How can a small protein hold a surface where flexible, positively charged lysines lie among nonpolar side chains and exposed backbone? Burying nonpolar surface generally pays, but every polar group taken out of water needs a new partner. This was the problem posed by a site on a DUF1882 domain-containing protein from Campylobacterales, set here against a series of 76-residue minibinders. All structures and changes in binding were computed, and none was measured.

Target sequence: MLKINIFDLEFNCEYFYIHSNSIVEKINFNNRIFYSKYKKIITPLTPILLKQHQNHEIHLALPLIEENRVNYLVIEYGQEDWKAFYALVKNLLKNLNIKLYFSYRDEKMMLLQIFIPKDSVDINIAYKEVENIKYLLNLKLKKSYKIFPNSNLPKNYNIITLPRTKI

Starting binder: NPDPYGDDDDRNYPANRRPSPAPTPEDKEAIRKLIVELKASIVATRARIAAGEDTPETREDLADSEELLRAARAQL

Backbone model:
């Protein structure tokens, strides 16, 4: 199984997703219609593509869920007050005694990402952990964030933009 | 009902994020509890720094608590 390291992270890289300016897929999931701008490319992710991504020439994502398992929970935030949101997440993780996590920032895309590593946990356990984190975050301060994996989203919405700058 | 951008819009690179909703009375009670916690944390962290534990980690803890306190107060 092909793997790639991106900063502190390790991903399966046998296929990837690339962002398009146009809708490339219509997905029926749980009686909802989802329109995806991410095209699945069934070839290995290469260092050349990673370099183009790092330069904002293309925008790549990798699947979070593989064979009903996940290696990360991911919290994302995309608003100007990201430092306050980051402080909120760090406060929660401290209260949960979670010391191992990796954080990334993309100033051009206004995106904060926080990865909480899991050792290949079952997807249903990951869904429950995500719901608990959501509940606890909202008890402290409500912010408009995203967290993955999300059971209300189809598989190709449970993809994660590759990080650009470690913080 | 087509939802051409549903939740996936929040993953687009030009961040088109909806603002956070206004807090409810229950939310404000939770915010007040957070403020009490943060004030205690700030006092404790400042004491650690004054006692000689002046490290990047303690400075980051202090800055984070102060940033979050400011954000929490703004929502009351």
């Amino acid at each position: 199984m092909l793997k790639i390291n991106i900063f502190d992270l390790e991903f399966n890289c046998e296929y990837f997703y690339i962002h398009s300016n146009s809708i490339v897929e219509k997905i029926n999931f749980n009686n909802r219609i989802f329109y995806s701008k991410y095209k699945k490319i069934i070839t290995p992710l290469t260092p050349i593509l990673l370099k183009q991504h790092q330069n904002h020439e293309i925008h790549l994502a990798l699947p979070l869920i593989e064979e009903n398992r996940v290696n990360y929970l991911v919290i994302e935030y995309g608003q100007e007050d990201w430092k306050a949101f980051y402080a909120l997440v760090k406060n929660l993780l401290k209260n949960l005694n979670i010391k191992l996590y990796f954080s990334y920032r993309d100033e051009k895309m206004m995106l904060l990402q926080i990865f909480i590593p899991k050792d290949s946990v079952d997807i249903n356990i990951a869904y429950k952990e995500v719901e608990n984190i959501k509940y606890l975050l909202n008890l402290k301060l409500k912010k408009s964030y995203k967290i993955f994996p999300n059971s209300n989203l189809p598989k190709n919405y449970n993809i994660i933009t590759l990080p650009r700058t470690k913080i | 009902n087509p939802d051409p951008y549903g939740d996936d819009d929040d993953r687009n690179y030009p961040a088109n994020r909806r603002p956070s909703p206004a807090p409810t009375p229950e939310d404000k009670e939770a915010i007040r509890k957070l403020i009490v916690e943060l004030k205690a944390s700030i006092v404790a962290t400042r004491a650690r720094i004054a006692a000689g534990e002046d490290t990047p980690e303690t400075r980051e803890d202090l800055a984070d608590s102060e940033e979050l306190l400011r954000a929490a107060r703004a929502q009351l």

In the starting model, the binder's long, mostly looped N-terminal segment lay across target strands and loops, while helices 2 and 3 met the target around K140 and from K83 to N95. This design was the first lead, and each mutant was made from the current lead and compared with it.

With L68→H, binding was predicted to be far poorer. In helix 3, the binder's leucine had rested against target A87, L88 and N91, whereas the histidine mutant could not be placed reliably on the target. A rigid, polar ring probably suited this largely nonpolar patch badly.

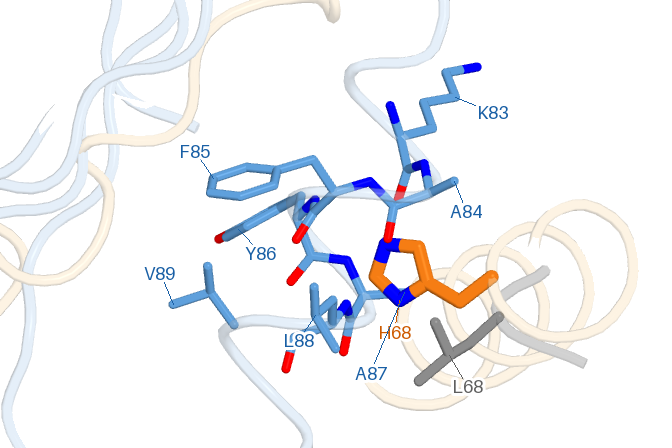
L68→H laid onto the earlier design's pose, with the old side chain in gray, the new one in orange and target residues, including A87 and L88, in blue. Here and below, any dashes link polar atoms that lie close in one sampled model; the description keeps to bonds found in a majority of the models.

Bearing E37→Y, the binder was predicted to bind much less strongly. The helix 2 glutamate had formed a hydrogen bond to target N95 and a salt bridge with target K140. Tyrosine cannot supply that negative charge, a plausible cause of the loss, although the mutant gave no dependable complex to inspect.

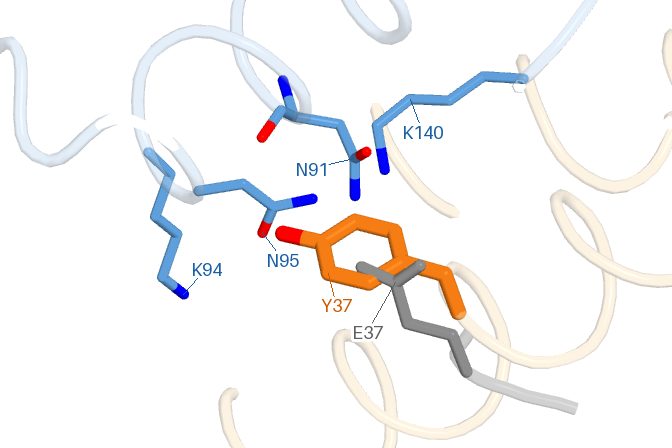
E37→Y laid onto the earlier design's pose, near target N95 and K140.

P4→Y had essentially no effect on predicted binding. The proline, in the binder's N-terminal loop, had made no lasting contact, and the tyrosine leaned against target Y35. An added aromatic contact thus brought no evident benefit, and proline stayed.

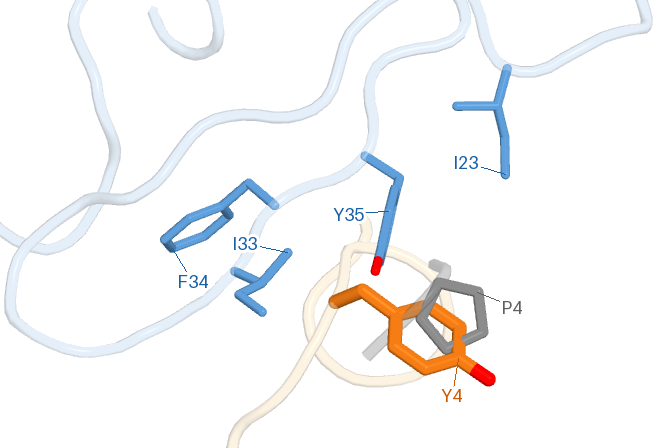
P4→Y with target I33, F34 and Y35.

Judged against the current lead, A15→L left computed binding about the same. The loop alanine had no regular partner, and leucine only grazed target K146. As the binder shifted, its R17 met target M110 while its E37 lost the salt bridge to target K140. These changes may have offset each other, and the substitution was not kept.

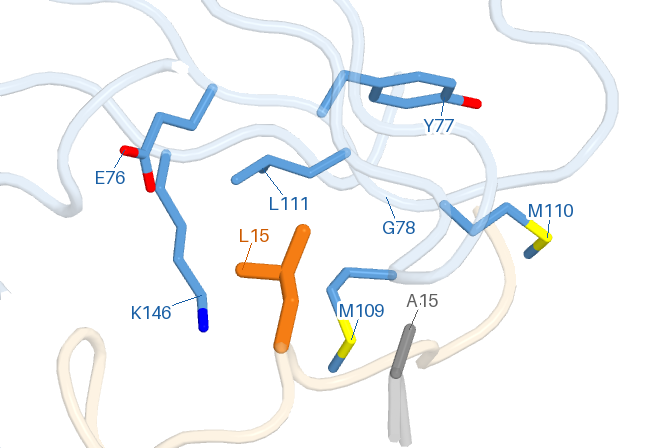
A15→L with target M109, M110 and K146.

Once E67→L was made, the binder was expected to grip the target more tightly than the current lead. Both side chains lay against target K83 and A84 from helix 3, so the contacts alone did not explain the gain, though the pose moved. The glutamate had shown no salt bridge to K83, and leucine may have covered the same surface without the cost of stripping water from a charge. This mutant became the lead.

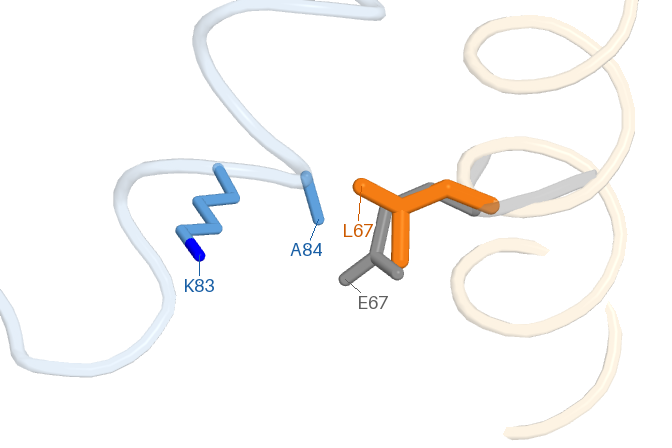
E67→L beside target K83 and A84.

When L68→A was added, predicted binding improved. Leucine had touched target A87, L88 and N91, and alanine retained only A87. The binder resettled, bringing its P21 and P23 against target K142 and its A71 against target A84. In exchange, binder I31 left target L141, D64 left target A87, and E60 lost its salt bridge to target K90. A smaller side chain perhaps let the whole binder sit more favorably. The current lead now carried E67→L + L68→A.

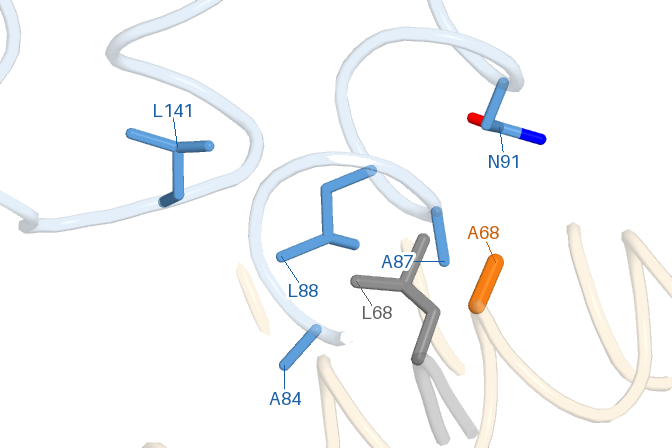
L68→A with target A84, A87, L88 and N91.

Carrying S65→W, the binder bound less strongly in the prediction. The helix 3 serine had just brushed target K94, while tryptophan lay against both N91 and K94, and binder L67 reached target A87. The added contacts did not account for the decline, though a bulky ring may have hindered hydration of its polar neighbors. Serine was retained.

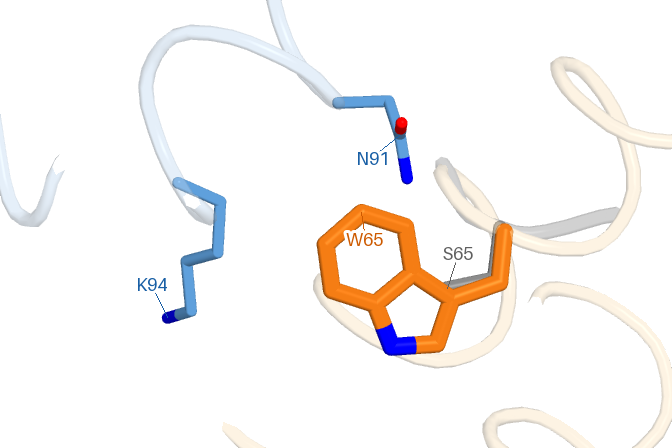
S65→W beside target N91 and K94.

L34→P greatly weakened predicted binding. Proline still touched target K140, as leucine had, but nearby binder A30 lost target L139. New contacts from binder N12 to target Y35, S36 and K37 did not compensate. Proline lacks the amide hydrogen needed for helical hydrogen bonding, so it probably disturbed helix 2.

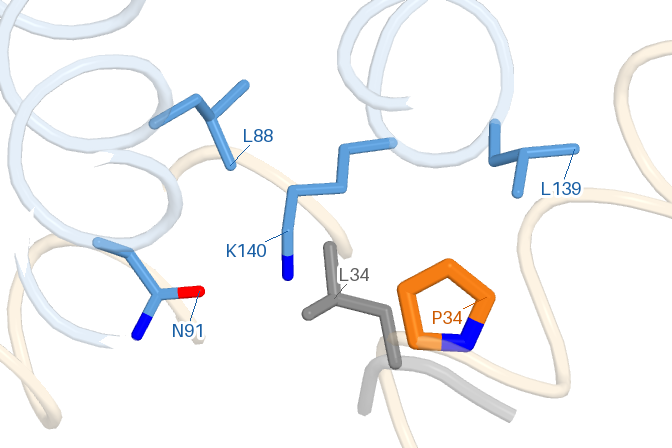
L34→P with target L88, L139 and K140.

Relative to the current lead, P21→D diminished modelled binding. The loop proline had rested on target K142, yet aspartate found no stable partner despite its complementary charge. In the shifted pose, binder R11 left target F148 and I159, and binder R18 lost its backbone hydrogen bond to target Q79, although binder Y13 and L67 gained contacts. Here proline's rigidity may have been useful, holding the loop in shape.

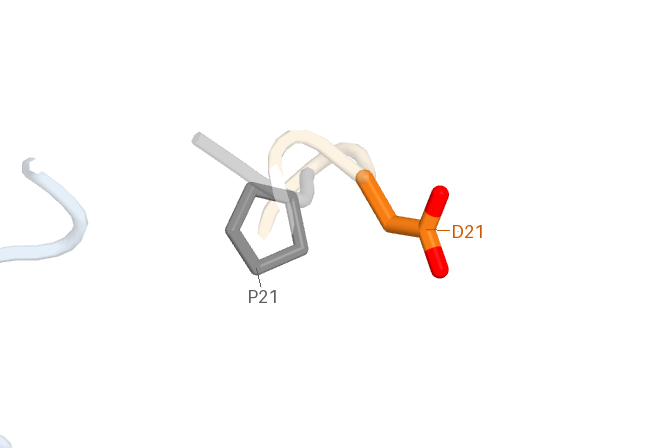
P21→D, with the old binder laid onto the new pose and no target residue near enough to draw.

With S20→E in place, the binder was expected to hold the target far more loosely than the current lead. Glutamate preserved the loop serine's contact with target K143 and its hydrogen bond to the S144 backbone. Its neighbors fared worse: binder P19 lost its backbone hydrogen bond to target S144, and P21 came off target K142. The long side chain seemed to fit only at the expense of the surrounding loop.

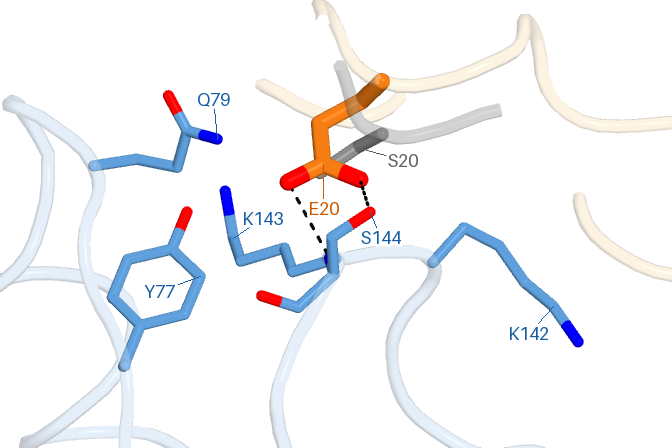
S20→E with target Y77, K142, K143 and S144.

If A68→W was made, binding was likely to be far poorer, according to the prediction. Alanine had sat against target A87, and with tryptophan no convincing bound arrangement emerged. Since histidine had also fared badly and alanine had outranked leucine, the simplest inference was that this position had little room.

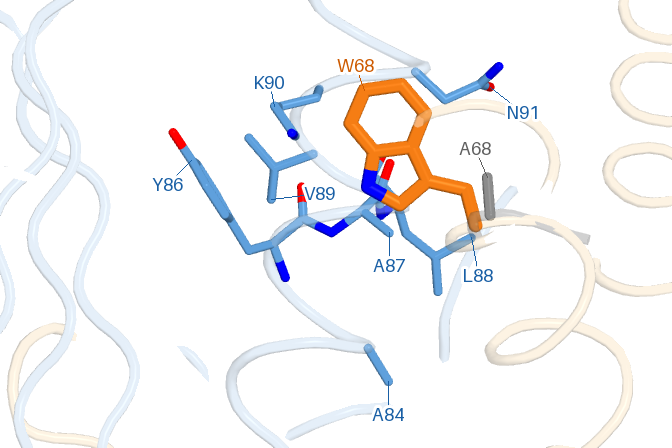
A68→W laid onto the earlier design's pose, near target A87, L88 and N91.

Bearing P19→N, the binder was computed to bind less strongly. The proline's backbone had hydrogen-bonded to target S144, whereas asparagine made no persistent contact. The pose changed, giving binder D10 a salt bridge to target K37 but separating binder R11 from target F148 and binder Q75 from target K143. As at position 21, the ring probably helped by restricting the loop's backbone.

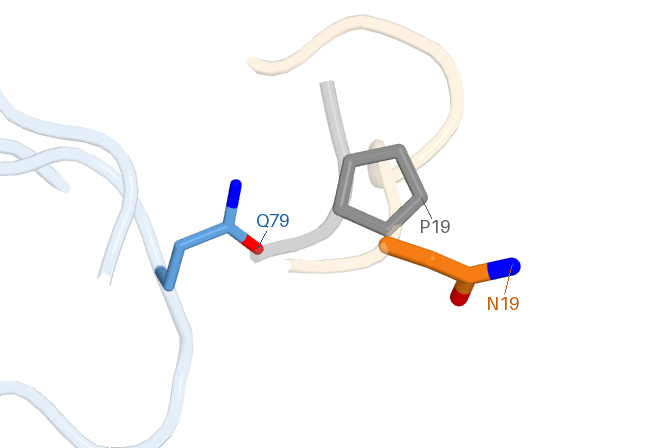
P19→N beside target Q79.

R11→M made no appreciable difference to predicted binding. In helix 1, arginine had lain against target F148 and I159 and hydrogen-bonded to the backbone of Y157, while methionine simply touched Y157. The arginine's interactions apparently offered little net advantage, and the current lead was unchanged.

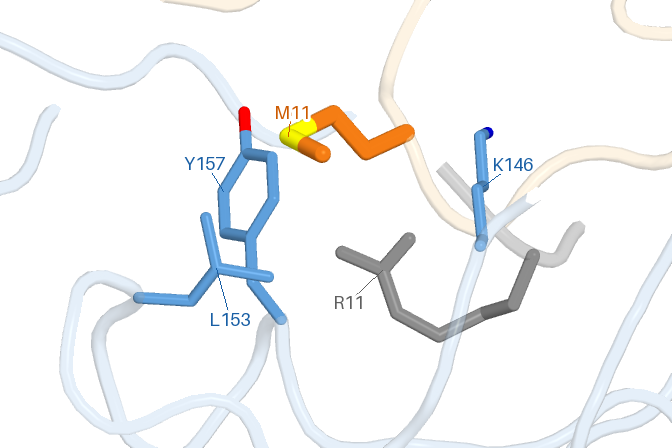
R11→M, with the old binder laid onto the new pose, near target K146, L153 and Y157.

Judged against the current lead, S20→D improved predicted binding. Aspartate kept serine's contact with target K143 and its hydrogen bond to the S144 backbone, and added a salt bridge with K143 and a hydrogen bond to target Y77. These apparently outweighed the nearby negative charge of target D81. The pose also shifted, bringing binder D8 and N12 to target Y38. Glutamate had offered the same charge with a very different result, which suggested that reach mattered: aspartate is shorter by one methylene group. S20→D joined the lead.

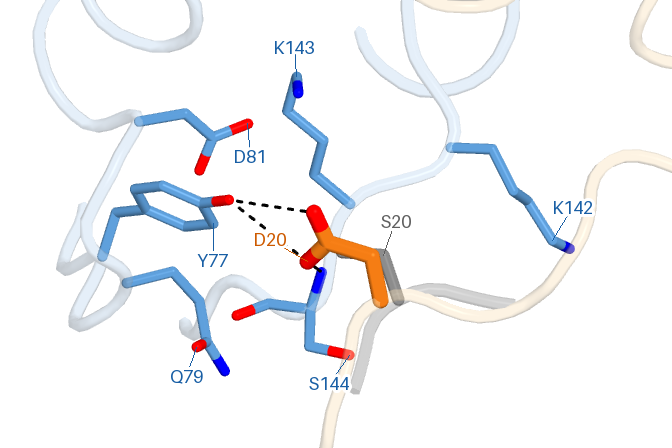
S20→D with target Y77, D81, K143 and S144.

Once A72→E was made, the modelled grip was far looser than the current lead's. The helix 3 alanine had scarcely reached target L88, and glutamate pressed against it. Meanwhile binder D20 lost its salt bridge to target K143, and binder P19 its backbone hydrogen bond to target S144. Placing a carboxylate beside leucine was probably costly, and the disturbance seemed to extend to the loop.

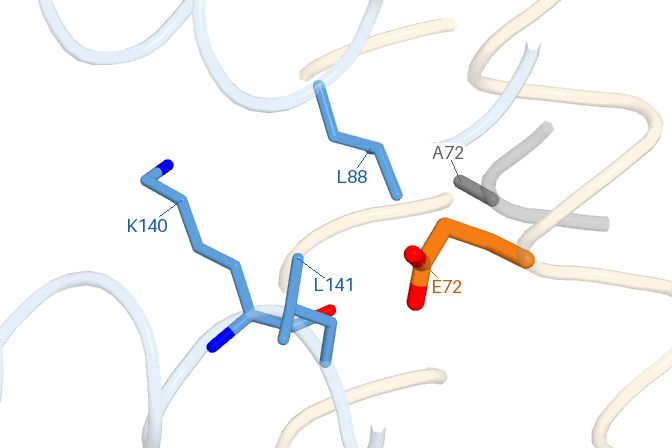
A72→E with target L88, K140 and L141.

With D64→Y, binding was predicted to be much poorer. The helix 3 aspartate had formed a salt bridge with target K90, and the tyrosine mutant yielded no trustworthy model of the complex. As with E37→Y, an acid paired with lysine had given way to a large neutral ring, so lost charge, added bulk or both could have been responsible.

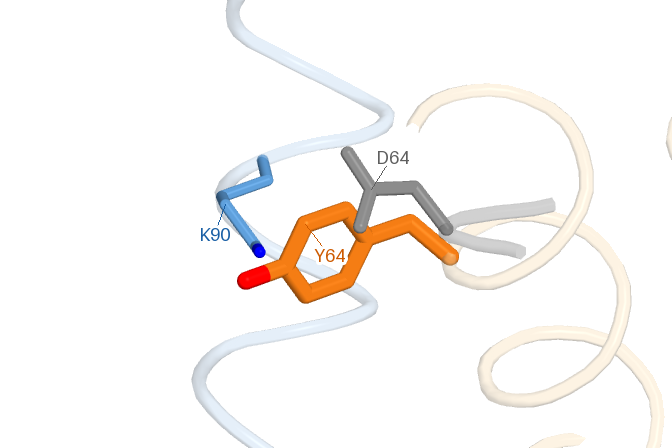
D64→Y laid onto the earlier design's pose, beside target K90.

Carrying Y5→F, the binder was predicted to bind with roughly unchanged strength. The loop tyrosine had lain against target K146, N150 and L153, whereas phenylalanine only skimmed target I33. That those contacts could go at so little cost suggested that they contributed little. Tyrosine remained.

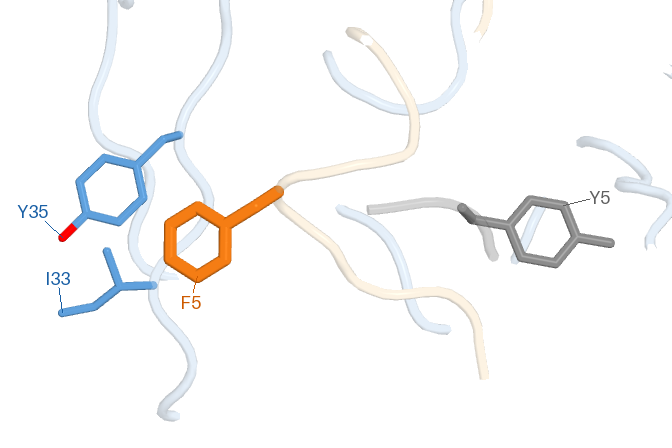
Y5→F, with the old binder laid onto the new pose, near target I33 and Y35.

D3→E weakened computed binding. The loop aspartate had made only glancing contact with target R32 and F34, and glutamate had no consistent partner. In the altered pose, binder D8 lost target Y38 and binder N12 lost H19 and Y38, while binder Y13 gained target H59 and M109. The local contacts explained little, so the cost may have come from this wider rearrangement.

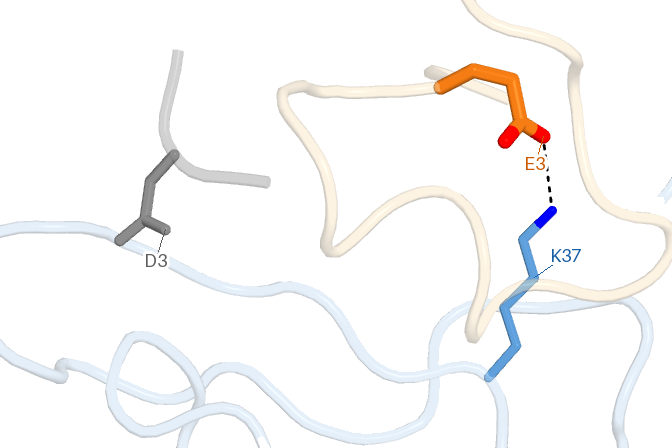
D3→E, with the old binder laid onto the new pose, near target K37.

The best design of the series carried S20→D + E67→L + L68→A. Its predicted binding ranked far above that of the start, and its interface was modelled with confidence.

Final binder: NPDPYGDDDDRNYPANRRPDPAPTPEDKEAIRKLIVELKASIVATRARIAAGEDTPETREDLADSELALRAARAQL

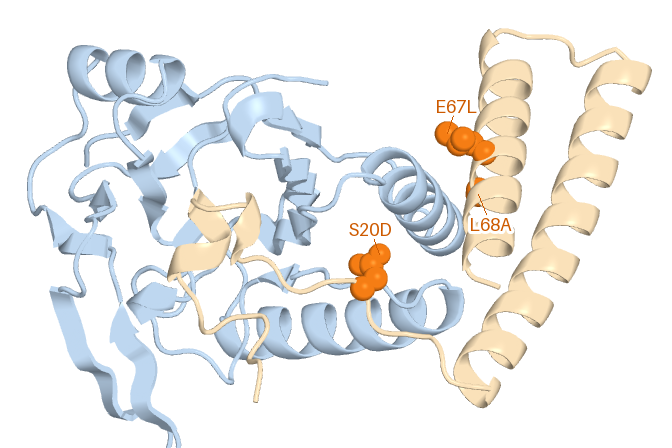
The whole final complex, with the target in pale blue, the binder in pale orange and the side chains of S20→D + E67→L + L68→A as orange spheres.

Overall, the predictions favored a binder that met the target's lysines with well-placed acids. In the final model, binder D20 paired with target K143 and D64 with K90, supported by the untested pairs of D9 with K37, D10 with K146, D27 with K142 and D61 with K94. Position 20 did best with a short carboxylate, flanked by prolines at 19 and 21 that appeared to hold the loop along target K142 to S144. On helix 3, the predictions favored leucine over glutamate at 67, and small nonpolar side chains at 68 and 72, facing target A87 and L88. On helix 2, they favored keeping L34 and E37.

Binder positions 4, 5, 11 and 15 tolerated the substitutions tried but gained nothing from them. The predictions disfavored bulky rings at 37, 64, 65 and 68, glutamate at 3, 20 and 72, and proline within helix 2. A side chain's size and its effect on the rest of the interface were better guides to predicted binding than how much of the target it touched.